Q: What chemical problem does this site on NemR, an HTH-type transcriptional repressor from Actinomycetes, pose for a minibinder?

A: It mixes greasy side chains with charges of both signs, so a binder must cover the former while giving the latter suitable partners. All structures and outcomes here are computed, not measured.

Q: The target sequence is: MAEETVRERILAAAEELYYRKGYAAVGMDELRAAAGVSLRRLYAEFPAKTDIVAAVLERKHGEWESGLTTAVAEAGADPRDRLLAVYGYLEDWFCTDGFRGCAFINAFGELGGTNPEVAAIVREHKSSFQKYMSGLVTESGAPASLAAQLSILAEGAQSTAAISADPQVAVQARGAAEVLIDAAMG

The starting binder is: MSYEDFEKLREKLKDPKFVEELKKAAKDGSRPDRAFANFLLDQPDEDHLDDFVDMARDSESVFRRLLS

Computed backbone of the complex, before any changes:
Amino acid sequence: MAEETVRERILAAAEELYYRKGYAAVGMDELRAAAGVSLRRLYAEFPAKTDIVAAVLERKHGEWESGLTTAVAEAGADPRDRLLAVYGYLEDWFCTDGFRGCAFINAFGELGGTNPEVAAIVREHKSSFQKYMSGLVTESGAPASLAAQLSILAEGAQSTAAISADPQVAVQARGAAEVLIDAAMG
Amino acid sequence: MSYEDFEKLREKLKDPKFVEELKKAAKDGSRPDRAFANFLLDQPDEDHLDDFVDMARDSESVFRRLLS
Repeated sequence: MAEETVRERILAAAEELYYRKGYAAVGMDELRAAAGVSLRRLYAEFPAKTDIVAAVLERKHGEWESGLTTAVAEAGADPRDRLLAVYGYLEDWFCTDGFRGCAFINAFGELGGTNPEVAAIVREHKSSFQKYMSGLVTESGAPASLAAQLSILAEGAQSTAAISADPQVAVQARGAAEVLIDAAMG
Repeated sequence: MSYEDFEKLREKLKDPKFVEELKKAAKDGSRPDRAFANFLLDQPDEDHLDDFVDMARDSESVFRRLLS
């Protein structure tokens, strides 16, 4: 069994700390201590904090892509079930311990105005979700406008659940999605 | 690469012209040069002397330029 790389230790620690505390509150000393590495090694792997932020977000994107596509695949072949599986994924996610909203929305709010690379990463991530939803809607034969509606609903659910500290928002979003899907597929 | 060199660079961080020079090195240098420049921009204290020595050695030409 291979040992975790220094880079992986740094990114795991950074992901946890940045998500819980925000980016401004986490300095390189706190990060190297949490990762169990020297400060020299941390700067050698990532010359600037913004490099770490970008790498964390890219790692989160891969995890999201894998998790979402798996959830939809498990729903089977029925287009309605596949669309609703997106909201099933949200329900499972919002119920996890420590849920504090979308890491990408949070990063954009804190850093998007001053860090063009972070803004671009977040935009690409949200564009990927929108494209994935469009693919599912195309498979269902419903009008293309359903994809935008479901995407907006999913984003709103993330923000609302985080701000309200209420994972049951995902249940409400799923109910709204059912109405939209049934009307469109009608 | 001494306590005196480290203290001199920490004092120079109070000068906006030095900080501007350091920001250029942090963007445009090799990976070790950028690492050293960003380490200094992050305002290390006396507890970081060993880290300073290590990183200054990795970026010796930038270190000497910044001291001059």

How do they meet?

A: The binder's third helix lies against target Y43 and P47, a loop reaches target D29, and the fourth helix faces target L39 and R40.

Q: Trial 1 makes the binder mutations D51->F and M55->L. What happens?

A: The pair is strongly disfavored by the calculation. In the fourth helix, D51 originally touches target L39, and M55 rests against target R40 and Y43. Extra hydrophobic surface might seem to suit L39, but the variant has no reliable docked position, and neither mutation can be singled out.

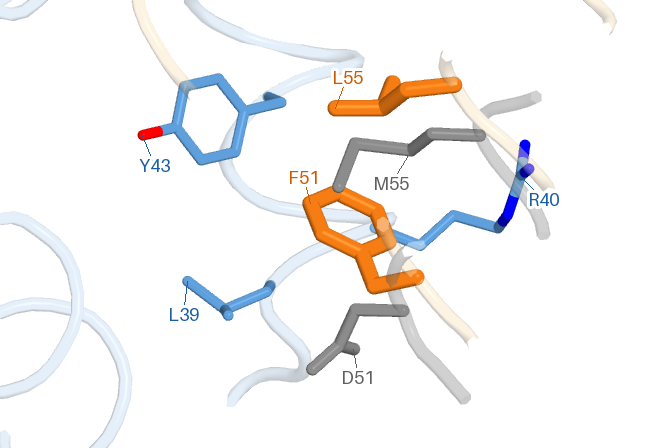
D51->F and M55->L near target L39, R40 and Y43, with old side chains gray, new ones orange and target residues blue. These views use one predicted model apiece and draw its polar contacts as dashes; a bond that most other predictions lack is treated as absent in the text.

Q: Trial 2 tries R31->M and R34->E. What is the result?

A: The calculation heavily disfavors them. Both third-helix arginines lie against target P47, and R31 hydrogen-bonds to the backbone of target E45. Methionine's side chain cannot donate that bond, and glutamate reverses a charge. Either could explain why no convincing complex emerges.

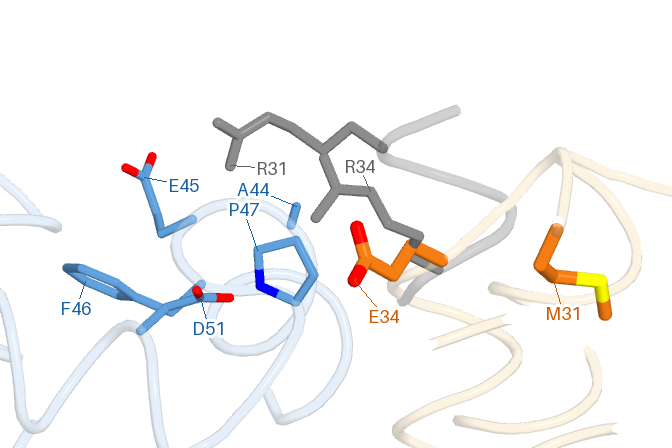
R31->M and R34->E, overlaid on the earlier pose, near target A44, E45, F46 and P47.

Q: What about trial 3, M55->Q alone?

A: It is sharply disfavored by the calculation. Glutamine has a similar reach but a polar tip, and the binder's placement becomes uncertain. This suggests that methionine's flexible, nonpolar chain suits the surface formed by target R40 and Y43.

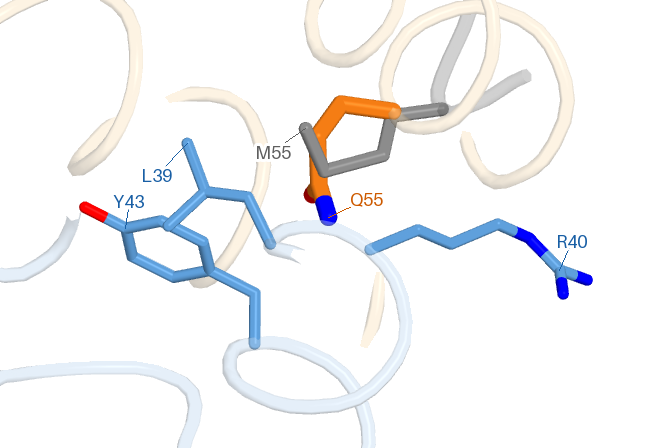
M55->Q beside target L39, R40 and Y43.

Q: And N38->L in trial 4?

A: The calculation disfavors it by a wide margin. Third-helix N38 touches target P47 and A48 and hydrogen-bonds to the P47 backbone. Leucine is similar in size but cannot make that bond, a plausible reason that no dependable pose remains.

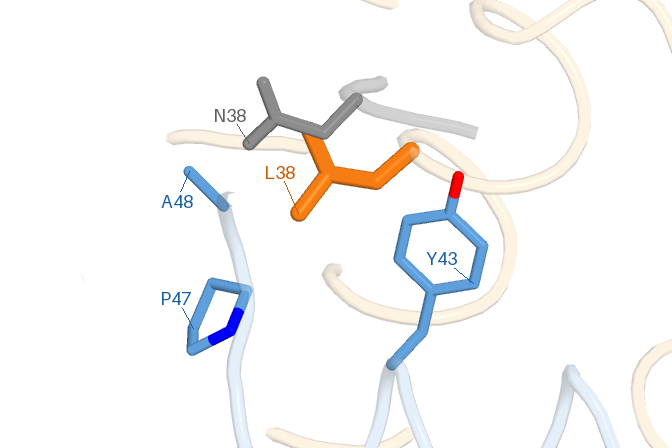
N38->L beside target Y43, P47 and A48.

Q: Trial 5 combines F39->L with D51->F. How does it fare?

A: This combination is strongly disfavored by the calculation. Third-helix F39 covers target L39 and Y43, and leucine offers less surface for that job. With a bulky ring also replacing D51, the uncertain docking could stem from either mutation.

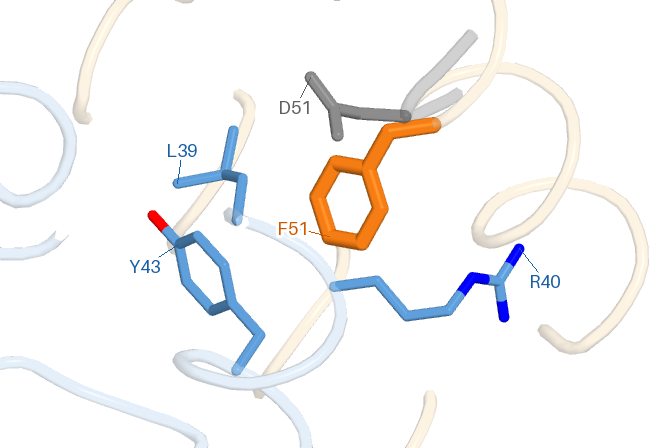
D51->F near target L39, R40 and Y43.

Q: What comes of N38->D and F39->L in trial 6?

A: The calculation heavily disfavors them, and gives no trustworthy pose. Aspartate keeps asparagine's shape but lacks the amide donor for the carbonyl of target P47. The ring against target Y43 disappears too, so the causes stay entangled.

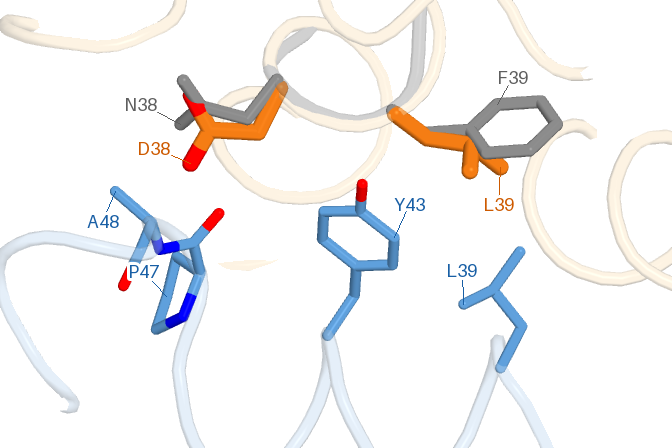
N38->D and F39->L, overlaid on the earlier pose, near target L39, Y43, P47 and A48.

Q: Trial 7 brings F39->V and M55->A. What follows?

A: They are sharply disfavored by the calculation. Both original side chains touch target Y43, and shrinking them probably leaves it poorly covered, though the predicted complex is too uncertain to show this.

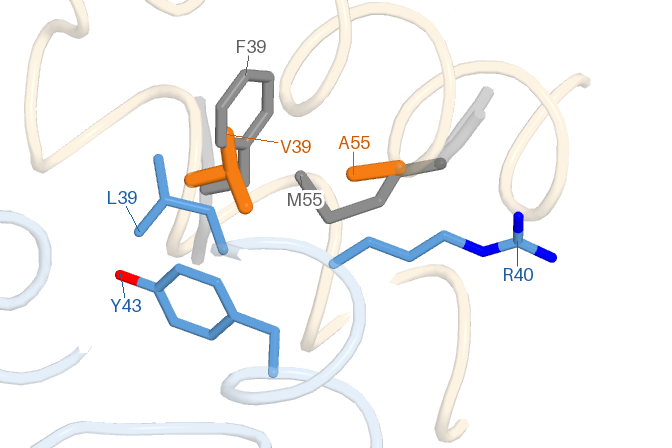
F39->V and M55->A near target L39, R40 and Y43.

Q: How about A35->L with D42->E, trial 8?

A: The calculation strongly disfavors the pair, leaving the binder without a clear placement. In the third helix, A35 nestles against target Y43 and P47, while D42 hydrogen-bonds to Y43. Leucine may crowd the first spot, or the longer glutamate may misplace the bond.

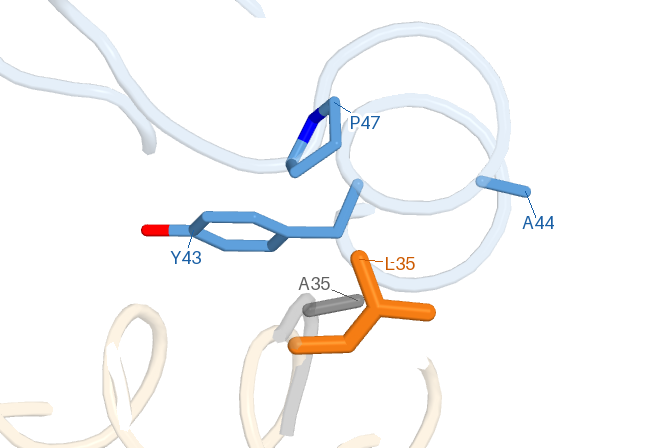
A35->L near target Y43, A44 and P47.

Q: Trial 9 pairs D42->L with M55->I. What is the verdict?

A: Together they are heavily disfavored by the calculation. Leucine cannot hydrogen-bond to target Y43, and branched isoleucine lacks methionine's reach along R40 and Y43. Either might account for the unresolved docking.

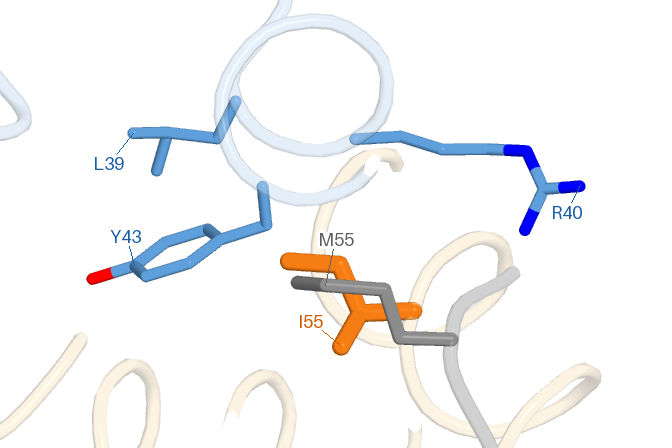
M55->I near target L39, R40 and Y43.

Q: What do R34->F and D51->Y do in trial 10?

A: The calculation disfavors them by a large margin. Rigid rings replace the arginine against target P47 and the small aspartate against target L39. They may fit poorly, but no reliable pose is available to tell. The starting design is still the running best.

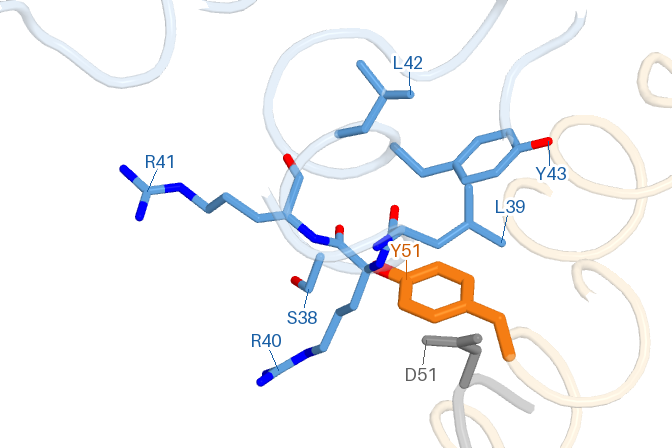
R34->F and D51->Y, overlaid on the earlier pose, near target L39, R40 and Y43.

Q: And trial 11, E46->P?

A: It is strongly favored by the calculation and joins the running best. This binder loop position makes no lasting target contact before or after, so contacts do not explain the gain. Proline may steady the loop carrying H48, which hydrogen-bonds to target D29. Removing a negative charge could also help.

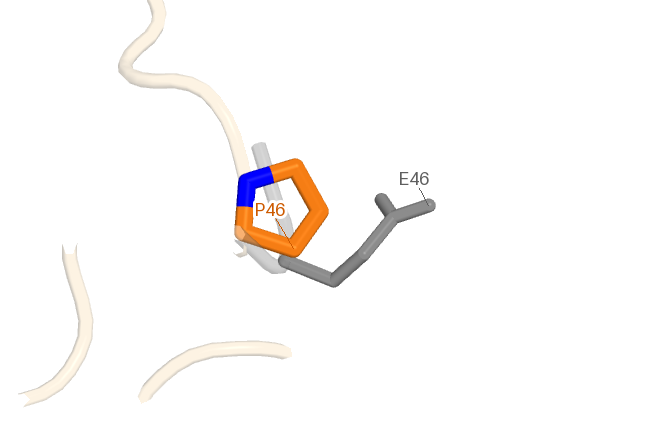
E46->P, with no target residue close enough to draw.

Q: Trial 12 adds S2->N and D47->K. What happens?

A: The calculation favors the pair, and both are carried forward. Both sit in binder loops, where neither original residue holds a steady contact. N2 still has none, but K47 forms a salt bridge with target D29, despite approaching positively charged target R32. That bridge is the likelier cause, though no variant isolates it.

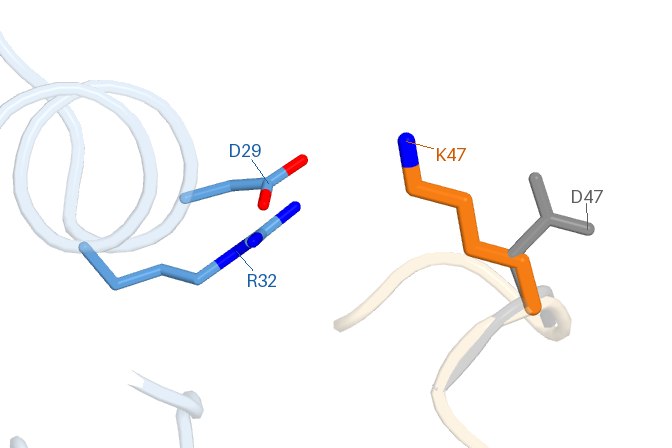
D47->K near target D29 and R32.

Q: What about K27->R and D45->P in trial 13?

A: They are strongly disfavored by the calculation relative to the running best. Neither second-helix position 27 nor loop position 45 steadily touches the target in either version. Yet K47 leaves target D29 and R32, F39 loses target L39, and binder D51 nears the like-charged D29. A proline at 45 may distort the loop, although K27->R cannot be excluded.

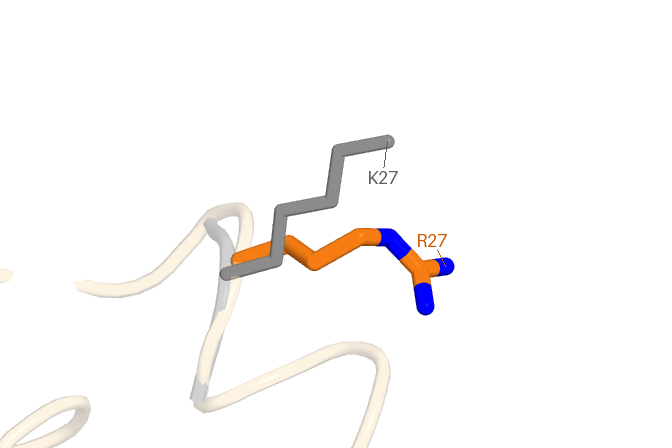
K27->R, with no target residue close enough to draw.

Q: Trial 14 makes D42->V. What is the outcome?

A: The calculation sharply disfavors it. Valine cannot keep the hydrogen bond to target Y43, and the docking becomes unreliable. Taken with the glutamate and leucine variants, this lone mutation suggests that the position needs a short, polar side chain.

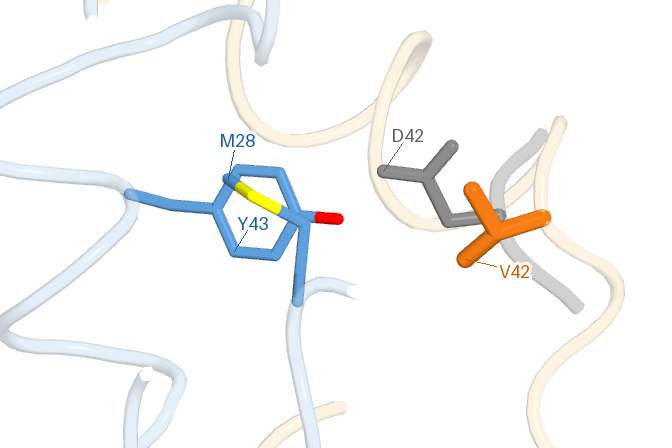
D42->V near target M28 and Y43.

Q: How do R34->N and D58->M fare in trial 15?

A: They are heavily disfavored by the calculation. The shorter N34 only grazes target P47, and fourth-helix M58 gives up the salt bridge to target R40. Binder D54 pairs with R40 instead, while binder D51 loses a hydrogen bond to the R40 backbone. The substitute bridge apparently does not make up for these losses.

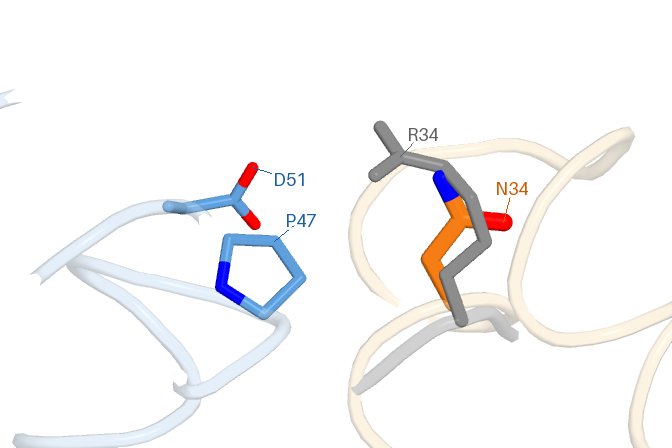
R34->N near target P47 and D51.

Q: Trial 16 introduces M1->P and D58->E. What results?

A: The pair is favored by the calculation and becomes the running best. Position 1, at the binder's tip, has no steady contact either way, and E58 retains the salt bridge to target R40. Its extra length may ease that pairing, but the contacts do not establish which mutation helps.

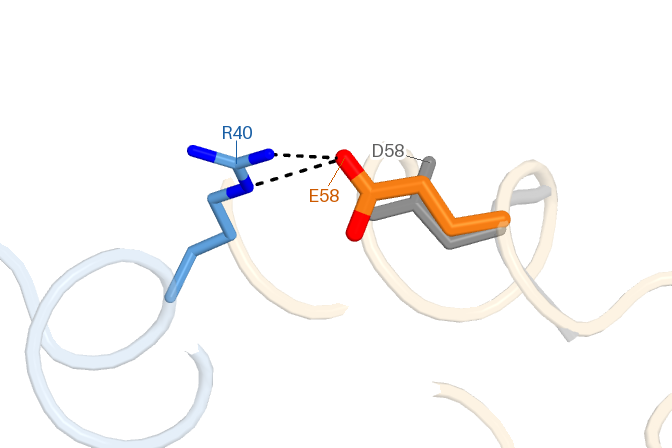
D58->E beside target R40.

Q: Which design is best overall?

A: The one carrying M1->P, S2->N, E46->P, D47->K and D58->E. The calculation strongly favors it over the start and places its interface with confidence.

Its sequence is: PNYEDFEKLREKLKDPKFVEELKKAAKDGSRPDRAFANFLLDQPDPKHLDDFVDMARESESVFRRLLS

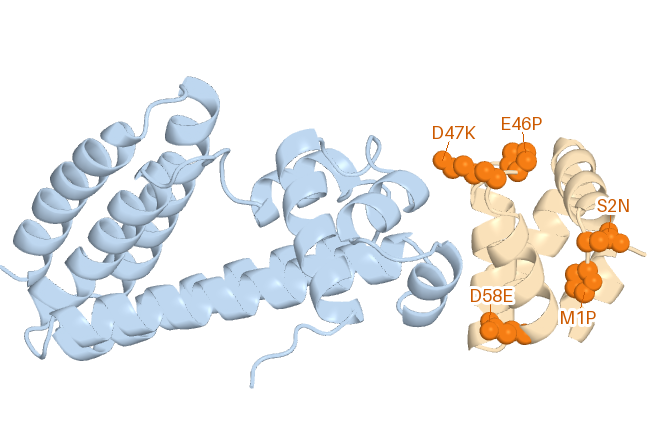
The final complex, with the target pale blue, the binder pale orange and side chains that differ from the start as orange spheres.

Q: What does this target want from a binder?

A: The predictions favor a close fit around target L39, Y43 and P47: a small A35, an aromatic F39, a flexible, nonpolar M55 and a short D42 to hydrogen-bond with Y43. They favor donors at binder 31 and 38 for the target backbone, and the long R34 against P47. At the edges, they favor K47 and H48 facing target D29, an acid at 58 facing target R40, and proline at loop position 46.

They disfavor a polar tip at 55 and hydrophobic replacements at 38 or 42. On weaker evidence from paired mutations, they also argue against rings at 51, smaller residues at 39, proline at 45 and losing the charge at 58.